# Antibody edits against a Chloroflexota ATPase domain

The target is a histidine kinase/HSP90-like ATPase domain-containing protein from Chloroflexota, and the sequence used may be a single domain of it. The site spans a helical stretch and the strand that follows, mixing hydrophobic and acidic side chains. The binder is an antibody Fv with heavy and light chains.

Target sequence: MSDVIELRVPPKLEHQSVARAAIGVIAGGLSFNYDEIIQLRVAVSEAFEIMLRRVERTSPESAPTEVIIRFKTDTDSIEVLIPGWPSIAGYVASEEEAESQALLESLMDEIMLDGGNEGEPVVRMLKRKEALDD

Starting design: VH: EVQLQQSGAELVRAGSSVKMSCKASGYDNPFFNINWVKQRPGQGLEWIGYIFDLLNAKKYNEKFKGKTTLTVDKSSSTAYMQLRSLTSEDSAVYFCARMEFGRPHTVFDYWGQGTTLTVSS VL: DISMTQGTSSLSARLGDRVTISCRASQDLYGKLNWYQQKPDGTVSLLIYYTNNLQSGVPSRFSGSGSGTDYSLTISTLEQEDIATYFCQQSKQRMRTFGGGTKLEIK

Predicted structure:
Amino acid sequence: MSDVIELRVPPKLEHQSVARAAIGVIAGGLSFNYDEIIQLRVAVSEAFEIMLRRVERTSPESAPTEVIIRFKTDTDSIEVLIPGWPSIAGYVASEEEAESQALLESLMDEIMLDGGNEGEPVVRMLKRKEALDD
Amino acid sequence: EVQLQQSGAELVRAGSSVKMSCKASGYDNPFFNINWVKQRPGQGLEWIGYIFDLLNAKKYNEKFKGKTTLTVDKSSSTAYMQLRSLTSEDSAVYFCARMEFGRPHTVFDYWGQGTTLTVSS
Amino acid sequence: DISMTQGTSSLSARLGDRVTISCRASQDLYGKLNWYQQKPDGTVSLLIYYTNNLQSGVPSRFSGSGSGTDYSLTISTLEQEDIATYFCQQSKQRMRTFGGGTKLEIK
């Protein structure tokens, strides 16, 4: 059984803490361990910053007023997705994001950083719980 | 230049444990991230897992979770792999490899020379 | 997890031949497919990353291609130094998996 939880926020740095709090509560409810929860909180914070940089590169007159952060959960995993917006078309991922990409790839089981056009996400990340030692 | 120097060959008894090392020098990446790979004689490469020196991030191949422990000593830029309860199936060459994130892709861009483990009965 | 299949475990060719080594994944990799070369002395090095990008210092006779689940490595003109085992690797998942390897020999 899976749930979908969406945050809809203005793309402003002050709302990063809302996204970080949300992932912490969601992951805690799925019994991720302490280290995993910290890793998820850092990953969501980084994804939020990627989104903000891409909003900054969108023409001011067509910049989105709200963005979506979607959490899809099941028993053993959380998927975090930031969908693109119509005015993002033509954006090409910048070399500035190389360190963010490396960090996310080290923390998450799968990631995709994409241009956000044609139904593709700006960020998609998946984290699975580690199996417990018996 | 980046170099990964692995500890020397090991000959150990079945049932015991072994700890091998991978020392990095010339490291120019903001992250210290080491992957471990097993290769049995005449066979292919099998990913064991990795360790990232920040945020306690580790990932193990499920096949190796009860067999291996990965650690890092940040002050000496050295990663360690311990294998426990050794059997003949553990006889192999073990490589460490760096995960590079510089350009937009992650790859194992530098590899250690390998440590040969022989498990005797 | 993603399984990787290299259908040919051993391949013989003549110097100067065009050689193609194939690799198939159990799911779409979105181009996150890399190639590694293991020389006879056991040393392993990165050859091609993200489908078709040559690592610094790799000769231009090497090339990669593919998409989705099907990828290949091509050596346009085989040279003596290309005797090695070639492994594909997916990097779509943090849990990396390799193909079984293709050992290349000179006839």

All structures and binding effects described here are computed, not measured. Numbering is sequential along each chain. Antibody residues are marked heavy or light, and all others belong to the target. Each mutant is made from and compared with the baseline, the best design so far.

## Heavy Leu55Phe/Phe101Leu

The heavy Leu55Phe/Phe101Leu mutant is predicted to bind worse than the starting design. In CDR-H2, heavy Leu55 rests against Val42 and Leu107 while its backbone hydrogen-bonds to Gln39. Phenylalanine keeps these contacts and also reaches Leu103. In CDR-H3, heavy residue 101 meets Ala102 as either phenylalanine or leucine. No contact is lost, so the decline is unexplained and cannot be assigned to either edit.

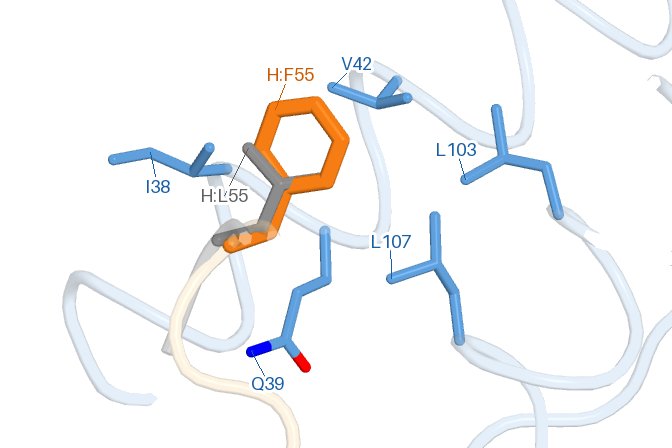
Heavy Leu55Phe near Gln39, Val42, Leu103 and Leu107, with the old side chain gray, the new one orange and target residues blue. In every panel, a dashed line is a polar contact in that particular model; the description keeps to bonds found in a majority of the models.

## Heavy Met99Lys

With heavy Met99Lys, computed binding goes down sharply. This CDR-H3 methionine has no stable contact with the target, yet the mutant cannot be placed reliably in a complex. The contacts offer no explanation, though a charge may be poorly tolerated where a nonpolar side chain helps support the loop.

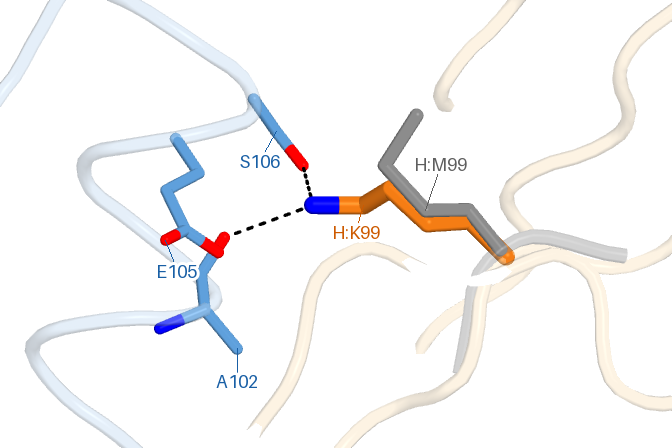
Heavy Met99Lys with Ala102, Glu105 and Ser106.

## Light Gln93Ser

Light Gln93Ser ranks far worse. The CDR-L3 glutamine lies against Glu110 and hydrogen-bonds to it, whereas the mutant yields no dependable pose. Serine is also polar, but is probably too short to make the same contact.

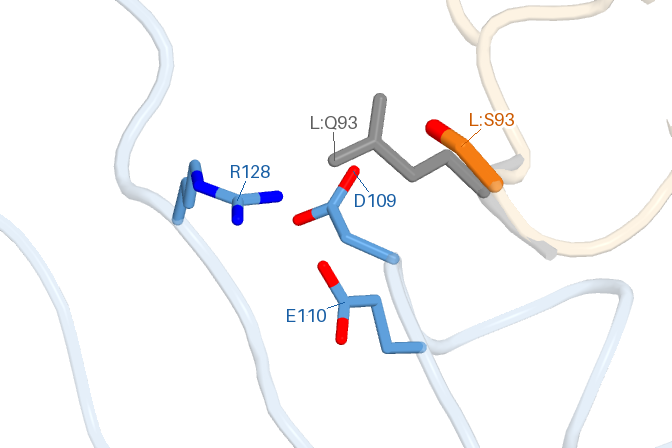
Light Gln93Ser with Asp109, Glu110 and Arg128.

## Light Lys92Phe/Arg94Ile

Predicted affinity decreases greatly for light Lys92Phe/Arg94Ile, and its pose is uncertain. Within CDR-L3, light Lys92 only grazes Asp109 and Glu110, but light Arg94 is extensively engaged. It forms a salt bridge and a backbone-to-backbone hydrogen bond with Asp109, lies along Met108, and hydrogen-bonds to the backbone of Ser106 and Leu107. Isoleucine cannot supply the charge or the side-chain hydrogen bonds. That is the likelier cause, although the edits are not separated.

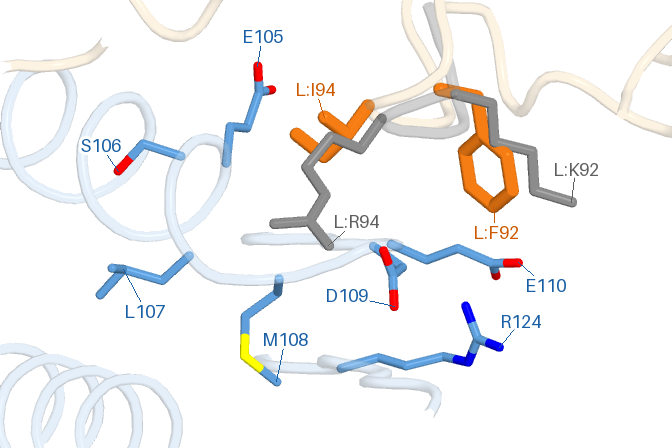
Light Lys92Phe/Arg94Ile beside the target stretch from Glu105 to Glu110 and Arg124.

## Heavy Lys58Asn with light Arg94Met

Combining heavy Lys58Asn with light Arg94Met gives a mutant that is far inferior by the score. Heavy Lys58, in CDR-H2, makes no lasting contact with the target, and the mutant has no well-defined pose. Methionine retains much of arginine's length without its guanidinium group. This suggests that reach alone is insufficient at light position 94, though the heavy edit may contribute.

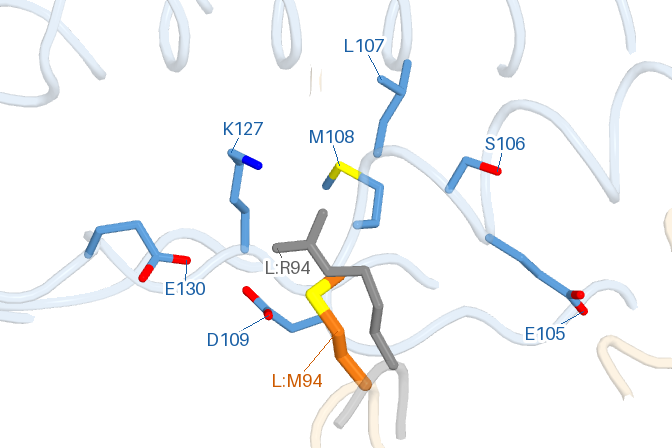
Light Arg94Met, with the mutant laid onto the earlier design's pose, near Ser106, Leu107, Met108 and Asp109.

## Heavy Leu55Tyr

Heavy Leu55Tyr is predicted to bind better and becomes the baseline. Like leucine, tyrosine contacts Val42 and Leu107 and keeps the backbone hydrogen bond to Gln39. Its ring may cover this hydrophobic patch more fully while its hydroxyl tolerates solvent, but the unchanged contacts do not establish a reason. The earlier phenylalanine came with a second edit, so the two rings cannot be compared directly.

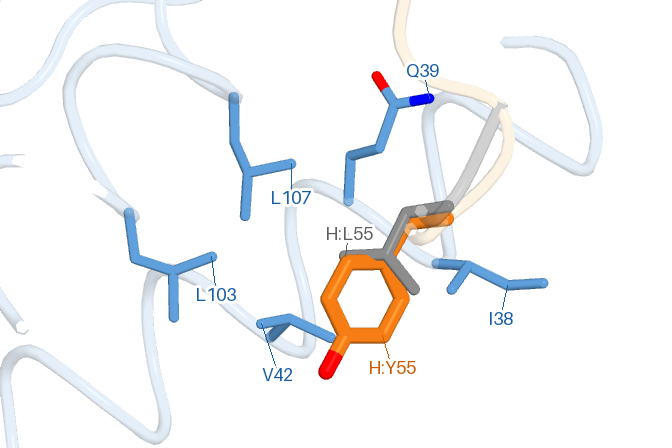
Heavy Leu55Tyr with Ile38, Gln39, Val42, Leu103 and Leu107.

## Heavy Phe31Met/Arg103Ala

Computed binding goes down with heavy Phe31Met/Arg103Ala. In CDR-H1, heavy Phe31 sits against Glu99 and Leu103 on the helix, while the more flexible methionine holds no consistent contact. Heavy residue 103, in CDR-H3, merely brushes Ala98 before and after. Lost aromatic packing is the more evident explanation, but the pair does not isolate it.

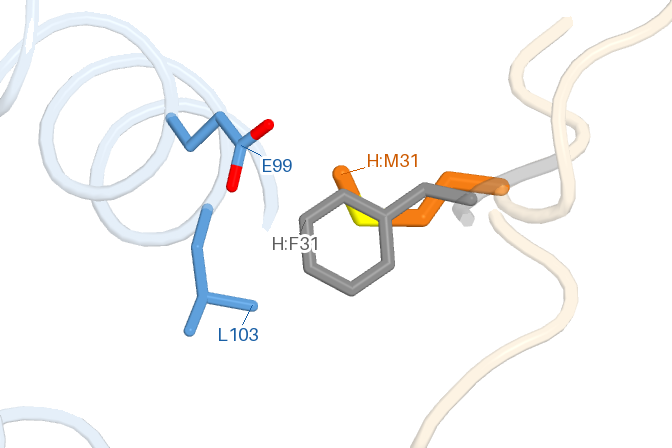
Heavy Phe31Met with Glu99 and Leu103.

## Light Gln93Ser

On the baseline carrying heavy Tyr55, light Gln93Ser is predicted to bind far worse. Serine only skims Asp109 and Glu110, losing glutamine's hydrogen bond and packing with Glu110. This single edit supports the inference that the position needs a polar group with enough reach.

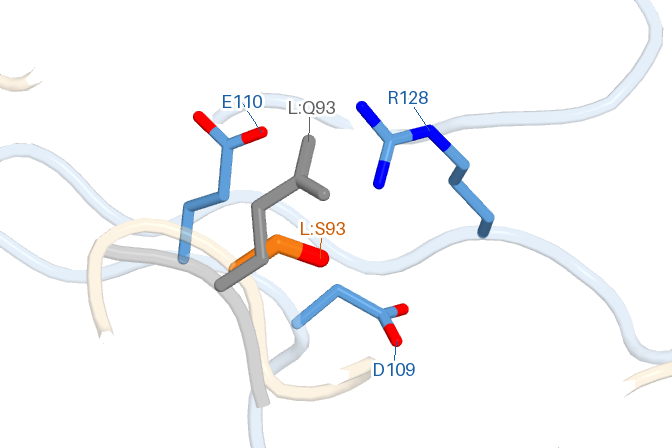
Light Gln93Ser beside Asp109, Glu110 and Arg128.

## Light Arg94Lys

For light Arg94Lys, predicted affinity decreases. Lysine still touches Asp109 and keeps the backbone-to-backbone hydrogen bond. It loses the salt bridge, the Met108 contact and the hydrogen bonds to the Ser106 and Leu107 backbone. Like-charge approaches also disappear, between light residue 94 and Lys127 and between heavy Glu62 and Glu130, without offsetting the loss. Positive charge alone seems insufficient, probably because arginine's broad guanidinium can serve several acceptors at once.

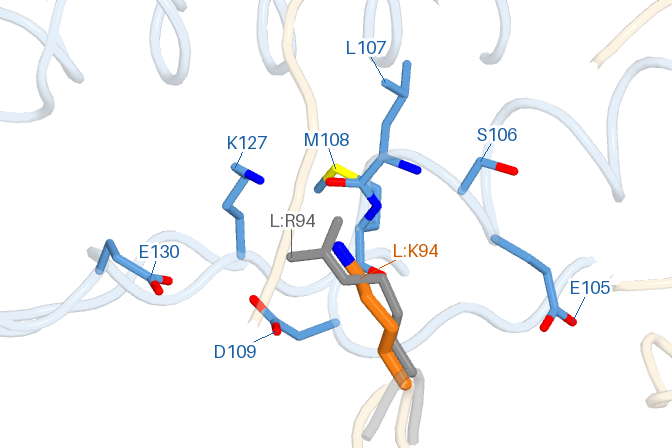
Light Arg94Lys with Ser106, Leu107, Met108, Asp109 and Lys127.

## Light Lys92Phe/Gln93Ser

The light Lys92Phe/Gln93Ser mutant ranks worse. Phenylalanine settles against Glu110, which lysine hardly reached, but serine again gives up the hydrogen bond to that residue. The decline is smaller than for light Gln93Ser alone on this baseline, so the ring may compensate in part.

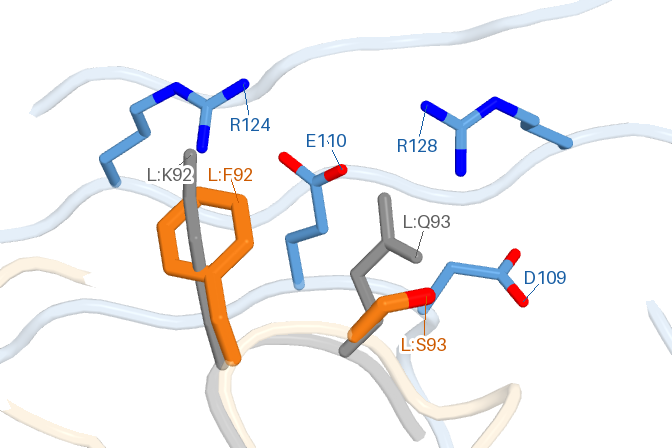
Light Lys92Phe/Gln93Ser with Asp109, Glu110, Arg124 and Arg128.

## Heavy His105Asn with light Lys32Arg

Predicted affinity increases with heavy His105Asn and light Lys32Arg, and both join heavy Tyr55 in the baseline. Heavy residue 105, in CDR-H3, remains in marginal contact with Gln101. In CDR-L1, light Lys32 has a salt bridge to Glu105 and a hydrogen bond to the Ile111 backbone, whereas arginine instead lies against Met112.

The pose also shifts. Heavy Tyr50 moves its hydrogen bond from the Ser106 backbone to that of Glu105, heavy Met99 meets Glu105, and heavy Phe101 reaches Ala98. Heavy Asn33 loses its hydrogen bond to Ser106. The gain may come from this reseating on the helix, and neither edit can be credited alone.

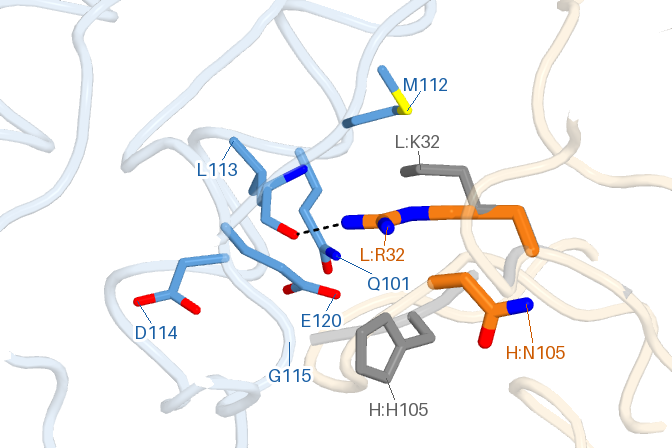
Light Lys32Arg and heavy His105Asn, with the old binder laid onto the new pose, near Gln101, Met112, Leu113 and Asp114.

## Light Lys92Phe/Gln93Ser

Applied to the new baseline, light Lys92Phe/Gln93Ser is far inferior by the score. Light Lys92 now forms a salt bridge with Glu110, despite the nearby positive charge of Arg124. Phenylalanine contacts Glu110 and Met112 but cannot pair with the carboxylate, and serine forfeits glutamine's hydrogen bond. Removing both polar partners of Glu110 may explain why the pair costs more here. Contacts regained by heavy Tyr50 and heavy Tyr55 do not make up for it.

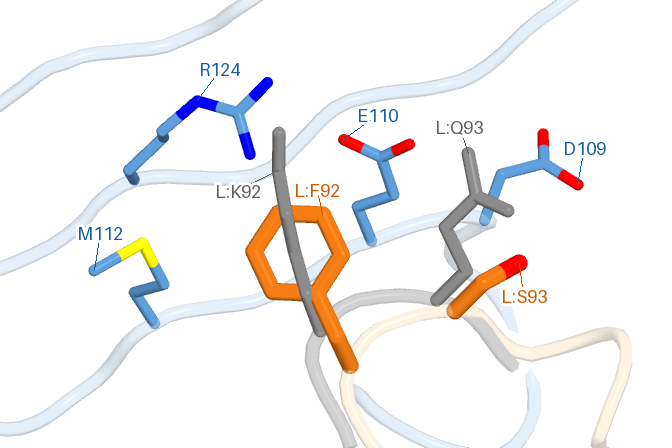
Light Lys92Phe/Gln93Ser with Asp109, Glu110, Met112 and Arg124.

## Light Tyr50Phe/Arg94Met

Light Tyr50Phe/Arg94Met is predicted to bind much worse. Light residue 50, in CDR-L2, has no persistent target contact in either form. Methionine preserves the packing and backbone hydrogen bond with Asp109, but loses arginine's salt bridge and its hydrogen bonds to the Ser106 and Met108 backbone. The pose moves, bringing heavy Phe31 and heavy Phe52 onto Leu103 while heavy Tyr50 and heavy Met99 release Glu105. As with the other replacements at light position 94, the missing guanidinium is the probable cause.

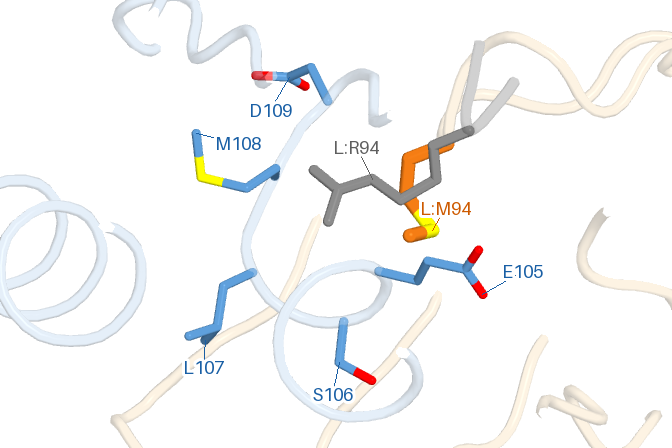
Light Arg94Met with Glu105, Ser106, Leu107, Met108 and Asp109.

## Heavy Met99Lys

On this baseline, heavy Met99Lys ranks worse. Lysine keeps methionine's contact with Glu105 and adds hydrogen bonds to Ser106 and the Glu105 backbone, but forms no salt bridge. The pose shifts: heavy Asn33 and heavy Tyr50 return to Ser106, and heavy Phe101 leaves Gln101 and Glu105. The new bonds may not repay the cost of enclosing a charge and displacing that ring.

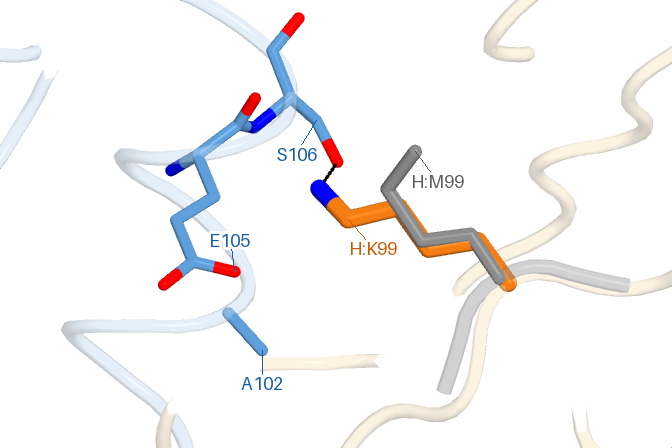
Heavy Met99Lys, with the old binder laid onto the new pose, near Ala102, Glu105 and Ser106.

## Heavy Met99Lys/Arg103Ile

With heavy Met99Lys/Arg103Ile, computed binding goes down steeply. Lysine hydrogen-bonds to the Glu105 backbone but loses methionine's packing. Isoleucine contacts Ala93, Ala98 and Gln101, while the backbone hydrogen bond from heavy Arg103 to Gln101 is lost. The pose again shifts, drawing heavy Phe101 away from Gln101 and Glu105. The decline exceeds that of heavy Met99Lys alone, suggesting that isoleucine adds a cost in this setting despite its extra packing.

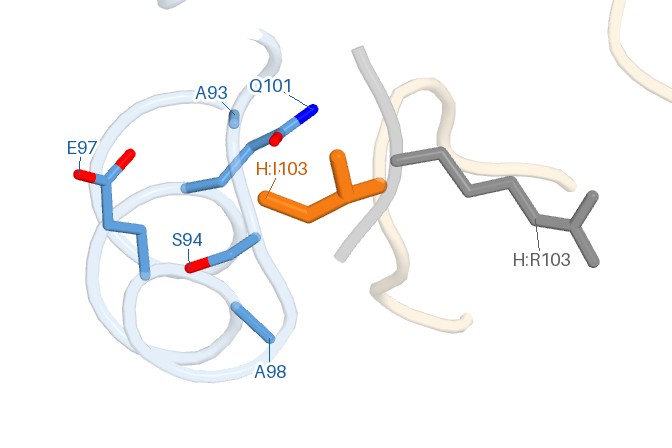
Heavy Arg103Ile with Ala93, Ser94, Glu97, Ala98 and Gln101.

## Final design

The best design carries heavy Leu55Tyr/His105Asn and light Lys32Arg. It is predicted to bind far better than the starting design, and its interface is modelled with confidence.

Final sequence: VH: EVQLQQSGAELVRAGSSVKMSCKASGYDNPFFNINWVKQRPGQGLEWIGYIFDLYNAKKYNEKFKGKTTLTVDKSSSTAYMQLRSLTSEDSAVYFCARMEFGRPNTVFDYWGQGTTLTVSS VL: DISMTQGTSSLSARLGDRVTISCRASQDLYGRLNWYQQKPDGTVSLLIYYTNNLQSGVPSRFSGSGSGTDYSLTISTLEQEDIATYFCQQSKQRMRTFGGGTKLEIK

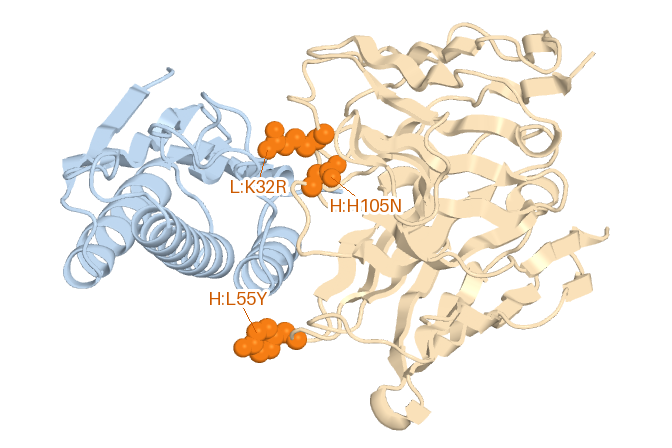
The whole final complex, with the target pale blue, the binder pale orange and side chains that differ from the start as orange spheres.

## What the target wants from a binder

The predictions favor a polar CDR-L3 facing the acidic start of the strand. Light position 94 calls for arginine, which pairs with Asp109 and bonds to the neighboring backbone. Light position 93 suits glutamine, which is long enough to hydrogen-bond to Glu110. In the final pose, light Lys92 also pairs with Glu110, light Arg96 pairs with Glu105, and light Tyr30 and light Arg32 cover Met112.

Along the helix, the modelled interface relies on aromatic and nonpolar side chains. Heavy Phe101 spans Ala98 to Glu105, heavy Met99 meets Glu105, and heavy Phe31, Phe52 and Leu54 cover Ala102, Ser106 and Leu103, respectively. Heavy Tyr50 and the CDR-H3 backbone add hydrogen bonds. Tyrosine is favored over leucine at heavy position 55, although it is not among the final contacts. Heavy Asn105 and light Arg32 are supported only as a pair.

The predictions argue against replacing light Arg94, even with lysine, shortening light Gln93 to serine, or putting lysine at heavy position 99. Added hydrophobic contacts do not make up for lost polar ones in these mutants.